Researcher: The target is a PTS EIIB type-1 domain-containing protein, possibly just one domain of it: MSQAQQIVDALGGFDNIVEIEPCITRLRCELEDASVVDEAALKSAGAHGVLVMGDTVQVIVGPNADNISEDIEDLR

The starting antibody Fv is: VH: EVQLVESGGGLVQPGGSLRLSCAASGFTISTSAVHWVRQAPGKGLEWVAGIIIYQGRTYYADSVKGRFTISADTSKNTAYLQMNSLRAEDTAVYYCARGRPHQRRIFDYWGQGTLVTVSS VL: DIQMTQSPSSLSASVGDRVTITCRASQDIDDYLAWYQQKPGKAPKLLISWANTLESGVPSRFSGSGSGTDFTLTISSLQPEDFATYYCQQTLNKSPTFGQGTKVEIK

Where does it sit?

Modeller: On a largely acidic surface of strands and loops, including E19, E30, E32 and D55, with V18, M53, T56 and R28 alongside. Numbering runs sequentially along each chain; antibody residues carry VH or VL, and unlabelled residues are the target's. All structures and binding effects here are computed, so experiments might disagree.

Researcher: The first variant swaps N to Q at position 93 and S to P at position 95, in VL CDR-L3. The asparagine grazes D55; the serine has no lasting contact.

Modeller: Predicted binding is essentially unchanged, so the start remains the incumbent. VL Q93 skims G54 and D55, the proline makes no stable contact, and VL K94 loses its packing against E32 and D55.

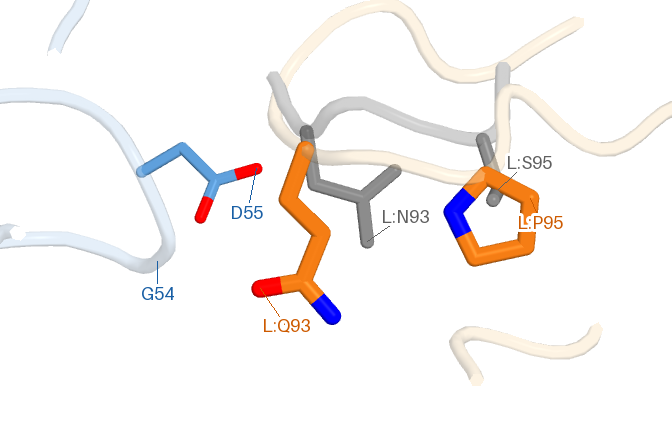
The VL swaps at 93 (N to Q) and 95 (S to P) near G54 and D55, with old side chains gray, new ones orange and target residues blue. Throughout, dashed lines are the polar contacts of just the one model drawn; only those that persist from model to model count as bonds in the text.

Researcher: What about R to H at position 104 in VH CDR-H3, with L to V at position 92 in VL? The arginine forms a salt bridge with E19, and the leucine rests against M53 and T56.

Modeller: The predicted effect is positive, making this the incumbent. VH H104 lies against E30 and hydrogen-bonds to it, VH Y54 picks up E19, and VL V92 keeps the leucine's partners. The acidic patch may be better served this way, though either swap could be responsible.

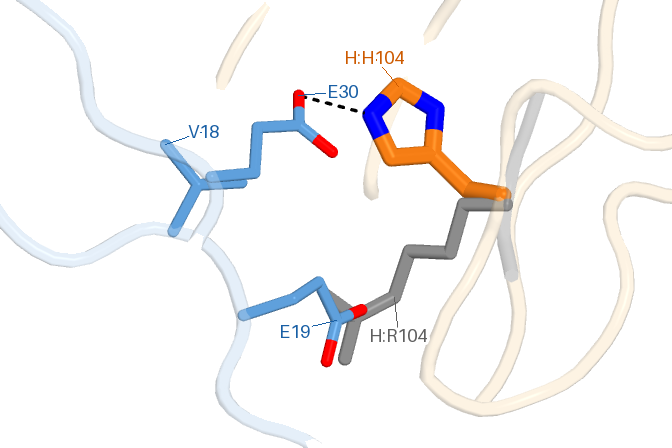
R to H at VH position 104, beside V18, E19 and E30.

Researcher: Now T to Y at position 91 and K to R at position 94, both in VL. The threonine has no regular partner; the lysine pairs with D55 and hydrogen-bonds to the E32 backbone.

Modeller: This is predicted to strengthen binding, and both swaps carry forward. VL R94 forms salt bridges with E32 and D55 and also reaches the L31 backbone. Arginine's broad, donor-rich tip plausibly suits these clustered oxygens, but VL Y91 could help indirectly despite lacking a lasting contact.

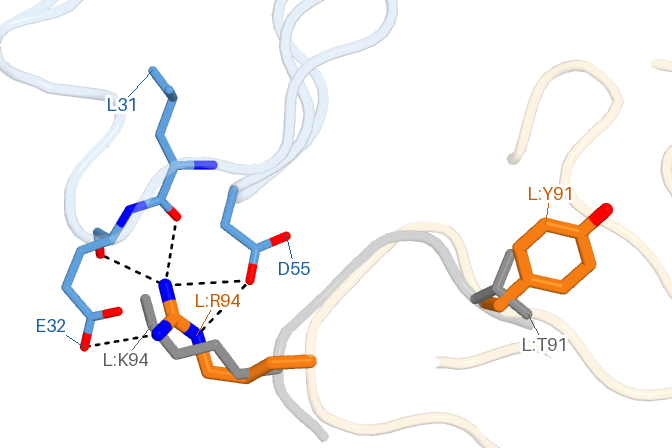
The VL swaps at 94 (K to R) and 91 (T to Y), with L31, E32 and D55.

Researcher: Take R to T at position 57 in VH CDR-H2, with R to Q at position 94 in VL. Both arginines pair with E32, and the VH one also touches V18 and the D15 backbone.

Modeller: Binding is predicted to weaken sharply. VH T57 only hydrogen-bonds to E32, and VL Q94 retains just its backbone bond to D55. Removing both positive charges from this acidic region is the likely cost.

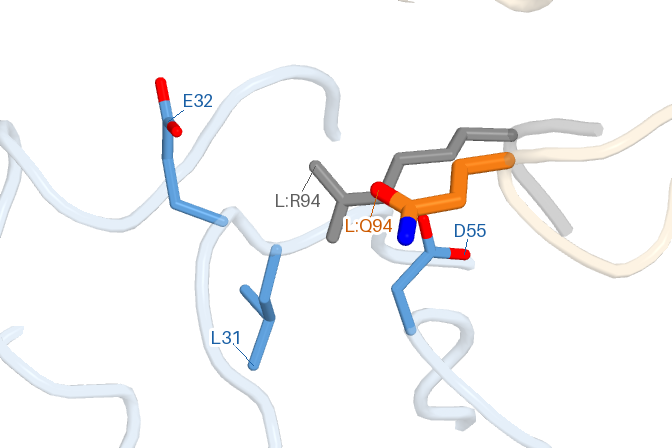
R to Q at VL position 94, near L31, E32 and D55.

Researcher: And D to T at position 30 in VL CDR-L1? In the incumbent, that aspartate pairs with R26, touches M53 and hydrogen-bonds to Q58.

Modeller: The predicted effect is negative. Threonine preserves the M53 and Q58 contacts but loses the salt bridge, suggesting that this basic edge of the site prefers an acid.

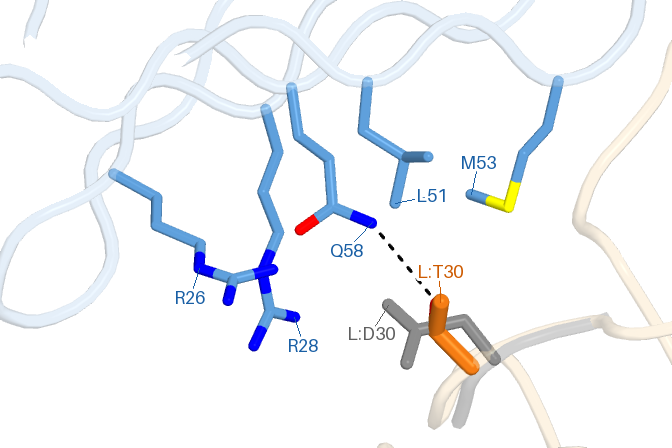
D to T at VL position 30, among R26, R28, L51, M53 and Q58.

Researcher: Consider H to I at position 104 in VH, with R to H at position 94 in VL. The old residues engage E30 and the L31, E32 and D55 cluster, respectively.

Modeller: The predicted effect is strongly negative, and the antibody has no reliable placement. Isoleucine's side chain cannot hydrogen-bond, and histidine is shorter than arginine and mostly neutral, so either might undermine recognition of the acids.

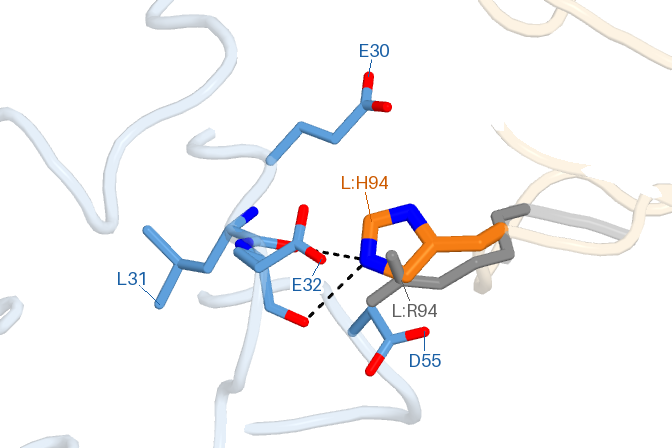
R to H at VL position 94, with E30, L31, E32 and D55.

Researcher: What happens with Y to R at position 32 in VL? The tyrosine lies against M53 and T56.

Modeller: This is predicted to weaken binding greatly, leaving the complex's arrangement uncertain. A flexible charged chain may be a poor substitute for a ring here, especially near R28.

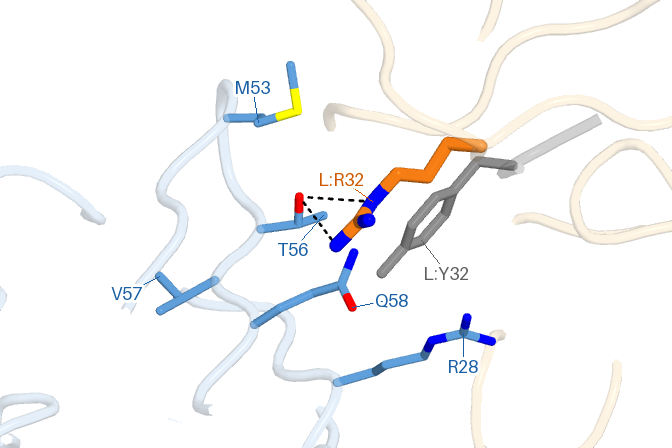
Y to R at VL position 32, with R28, M53, T56, V57 and Q58.

Researcher: Next is H to G at position 102 in VH, with R to K at position 94 in VL. The histidine leans on E21; the arginine engages L31, E32 and D55.

Modeller: Predicted binding weakens. VH G102 bonds to E19 through its backbone but loses E21, while VL K94 lacks the L31 bond and E32 salt bridge. That fits a preference for arginine without isolating it.

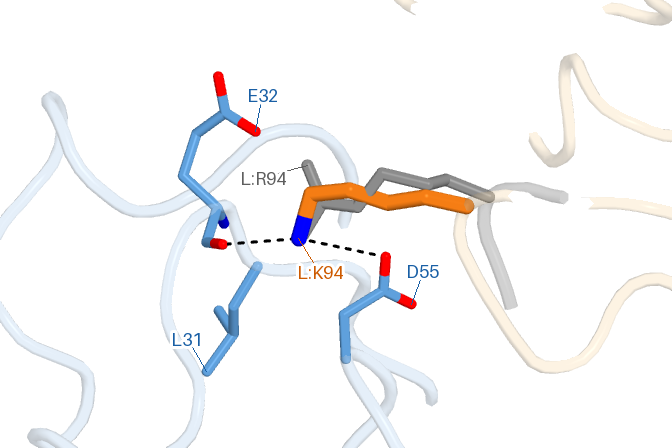
R to K at VL position 94, beside L31, E32 and D55.

Researcher: How about H to F at position 104 in VH, with D to H at position 31 in VL? They currently hydrogen-bond to E30 and pair with R28, respectively.

Modeller: The pair is predicted to weaken binding severely. VH F104 contacts E19 instead of E30, and VL H31 finds no lasting partner. Although CDR-H3 gains bonds to E19 and E21, these apparently cannot offset the lost polar pairings.

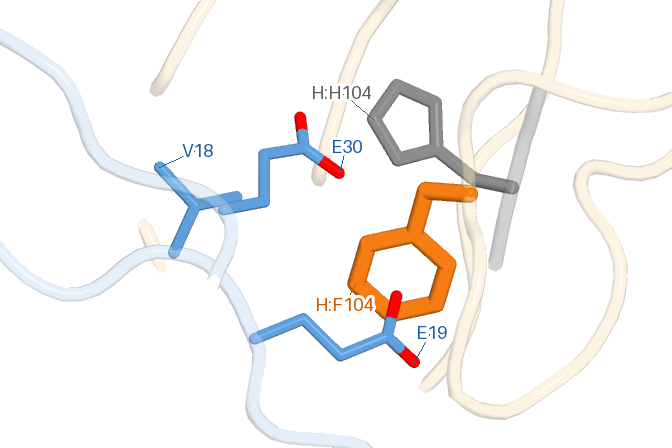
H to F at VH position 104, near V18, E19 and E30.

Researcher: Another variant has Q to R at position 55 in VH and D to G at position 30 in VL. The glutamine touches V18 and bonds to its backbone; the aspartate meets R26, M53 and Q58.

Modeller: Here the predicted effect is negative. VH R55 keeps the backbone bond and pairs with E19, but crowds the like-charged R76. VL G30 only grazes M53. Repulsion, the missing aspartate or both could explain it.

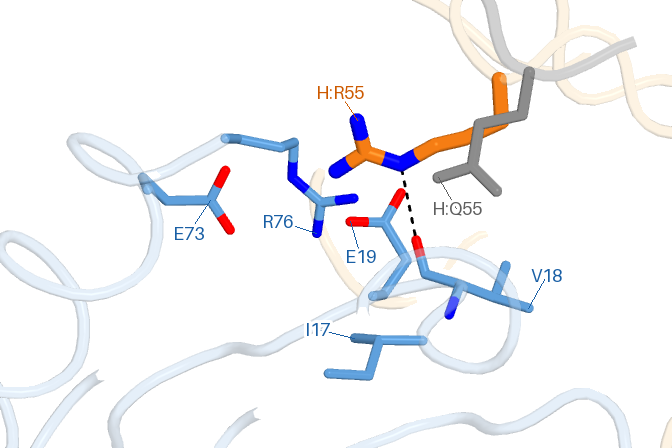
Q to R at VH position 55, with I17, V18, E19, E73 and R76.

Researcher: Suppose we swap R to S at position 100 in VH and V to L at position 92 in VL. The arginine has no persistent contact; the valine touches M53 and bonds to T56 through its backbone.

Modeller: That is predicted to weaken binding. VL L92 keeps those contacts and adds packing against T56, while VH S100 has no regular partner. The contacts offer no clear explanation, though losing positive charge near an acidic target might matter.

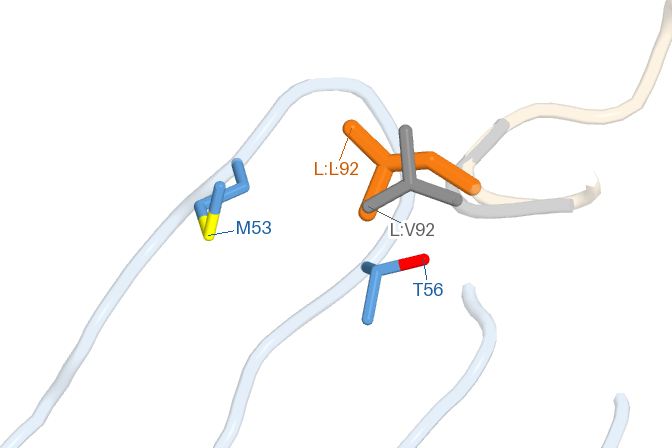
V to L at VL position 92, beside M53 and T56.

Researcher: What of Y to E at position 32 in VL, replacing the ring against M53 and T56?

Modeller: Predicted binding drops steeply, with no dependable binding geometry. Since arginine also fares poorly, losing the ring or introducing any charge seems more important than the charge's sign.

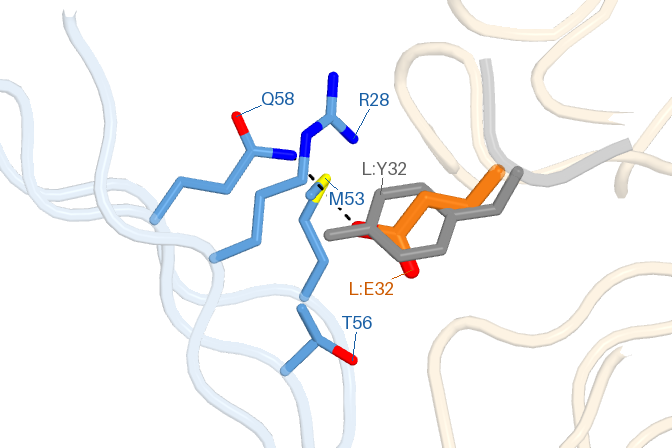
Y to E at VL position 32, with R28, M53, T56 and Q58.

Researcher: And V to T at position 92 in VL, where valine meets M53 and T56?

Modeller: The swap is predicted to weaken binding. Threonine only brushes M53, D55 and T56, and the backbone bond to T56 disappears. The two side chains are similarly shaped, so this spot probably prefers a nonpolar one.

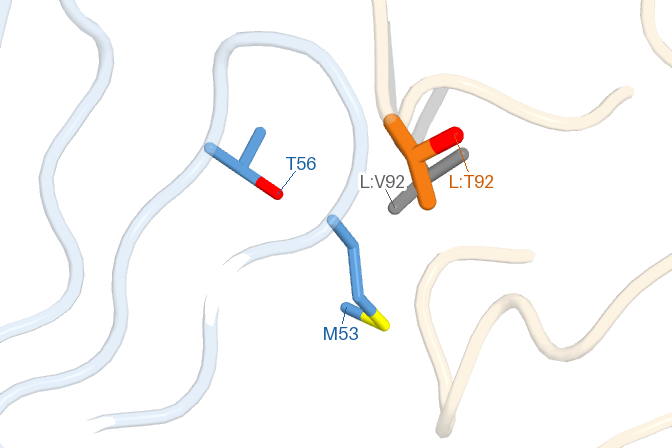
V to T at VL position 92, next to M53 and T56.

Researcher: Now I to F at position 52 in VH, with V to I at position 92 in VL. The isoleucine grazes V18, and the valine again meets M53 and T56.

Modeller: The predicted effect is heavily negative. VH F52 presses against V18 and E19, and VL I92 keeps the valine's partners. Extra bulk may disturb the loops, but the contacts don't explain so large a loss.

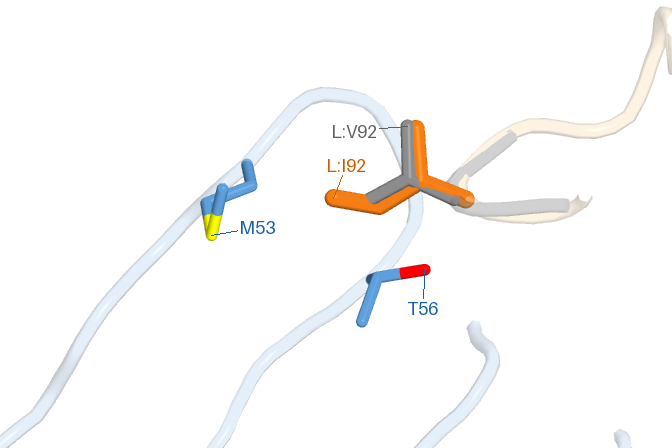
V to I at VL position 92, alongside M53 and T56.

Researcher: What about S to P at position 95 in VL, alone? The serine still has no lasting target contact.

Modeller: This is predicted to strengthen binding and becomes the incumbent. The proline has no lasting contact either, but VH H104 gains contacts with E19 and VH R57 with the I17 backbone, while VL Y32 loses M53. Proline may stiffen CDR-L3 beside VL R94. Its earlier neutral showing involves a different background and an accompanying swap.

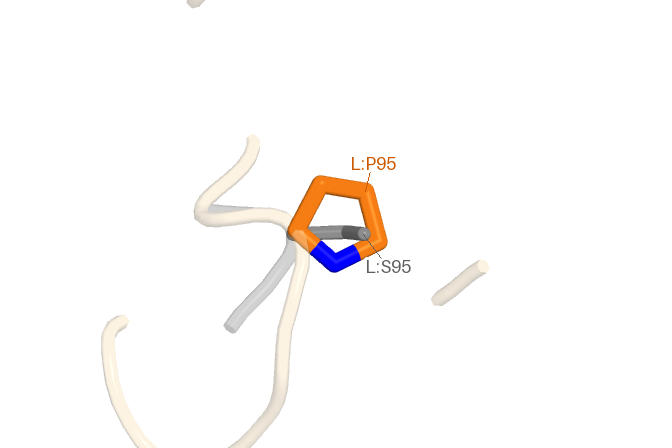
S to P at VL position 95, with no target residue close enough to draw.

Researcher: Take D to E at position 28 and Y to L at position 32, both in VL. The aspartate skims M53, and the tyrosine now rests on T56.

Modeller: The predicted effect is negative. Each replacement keeps its predecessor's contact, but VH R105 loses its salt bridge with D55, and VL V92 its packing against T56. Leucine may support neighbouring residues less well than a ring, though the swaps aren't separated.

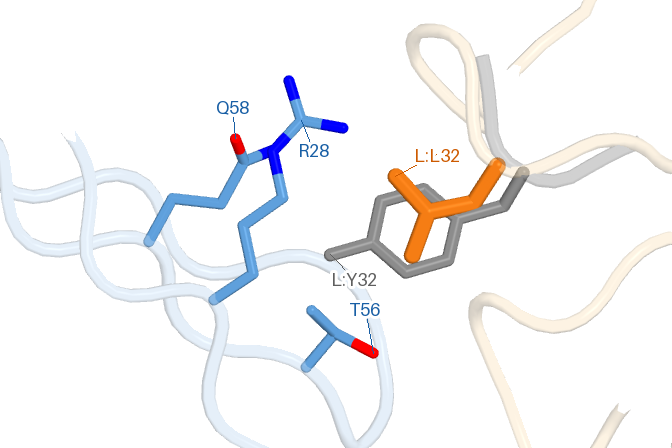
Y to L at VL position 32, near R28, T56 and Q58.

Researcher: And Y to K at position 32 in VL, again replacing the ring on T56?

Modeller: Binding is predicted to weaken drastically. Lysine still touches T56, but VL D31 loses its salt bridge with R28, and VH H104 and VH R105 lose hydrogen bonds to E19 and T56. Once more, a charged chain seems to unsettle the ring's surroundings.

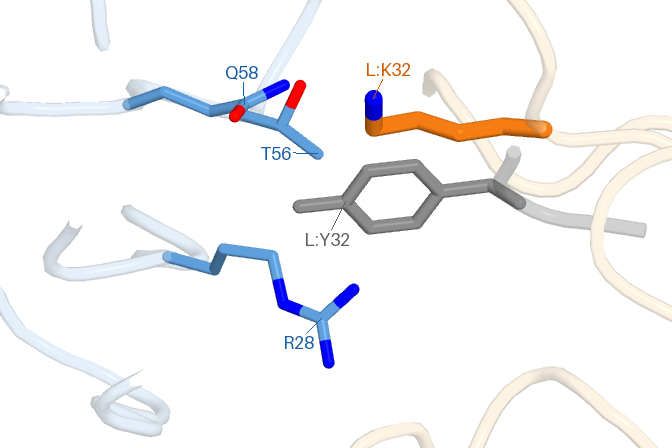
Y to K at VL position 32, beside R28, T56 and Q58.

Researcher: Which design comes out best overall?

Modeller: The incumbent carrying VH H104 with VL Y91, V92, R94 and P95. It is predicted to bind much more strongly than the start, with a confidently modelled interface: VH: EVQLVESGGGLVQPGGSLRLSCAASGFTISTSAVHWVRQAPGKGLEWVAGIIIYQGRTYYADSVKGRFTISADTSKNTAYLQMNSLRAEDTAVYYCARGRPHQHRIFDYWGQGTLVTVSS VL: DIQMTQSPSSLSASVGDRVTITCRASQDIDDYLAWYQQKPGKAPKLLISWANTLESGVPSRFSGSGSGTDFTLTISSLQPEDFATYYCQQYVNRPPTFGQGTKVEIK

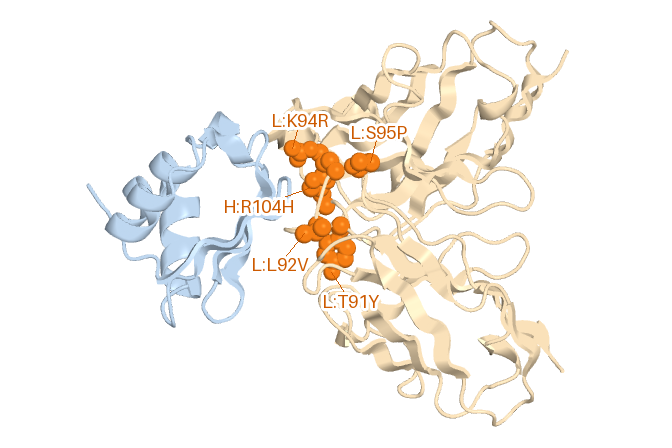
The whole final complex, with the target pale blue, the antibody pale orange and side chains that differ from the start as orange spheres.

Researcher: So what does this target want from a binder?

Modeller: The predictions favor arginines at VH 57, VH 105 and VL 94 facing E30, E32 and D55, and histidine at VH 104 between E19 and E30. At the basic edge, they favor aspartates at VL 30 and 31. Around M53 and T56, they favor tyrosine at VL 32 and a compact nonpolar residue at VL 92, with proline at VL 95 probably shaping the loop.

They disfavor a charge at VL 32 and threonine at VL 30 or 92. Less certainly, since these come from paired swaps, they argue against removing the interface arginines, nonpolar residues at VH 104, extra bulk at VH 52 or VL 92, and positive charge beside R76.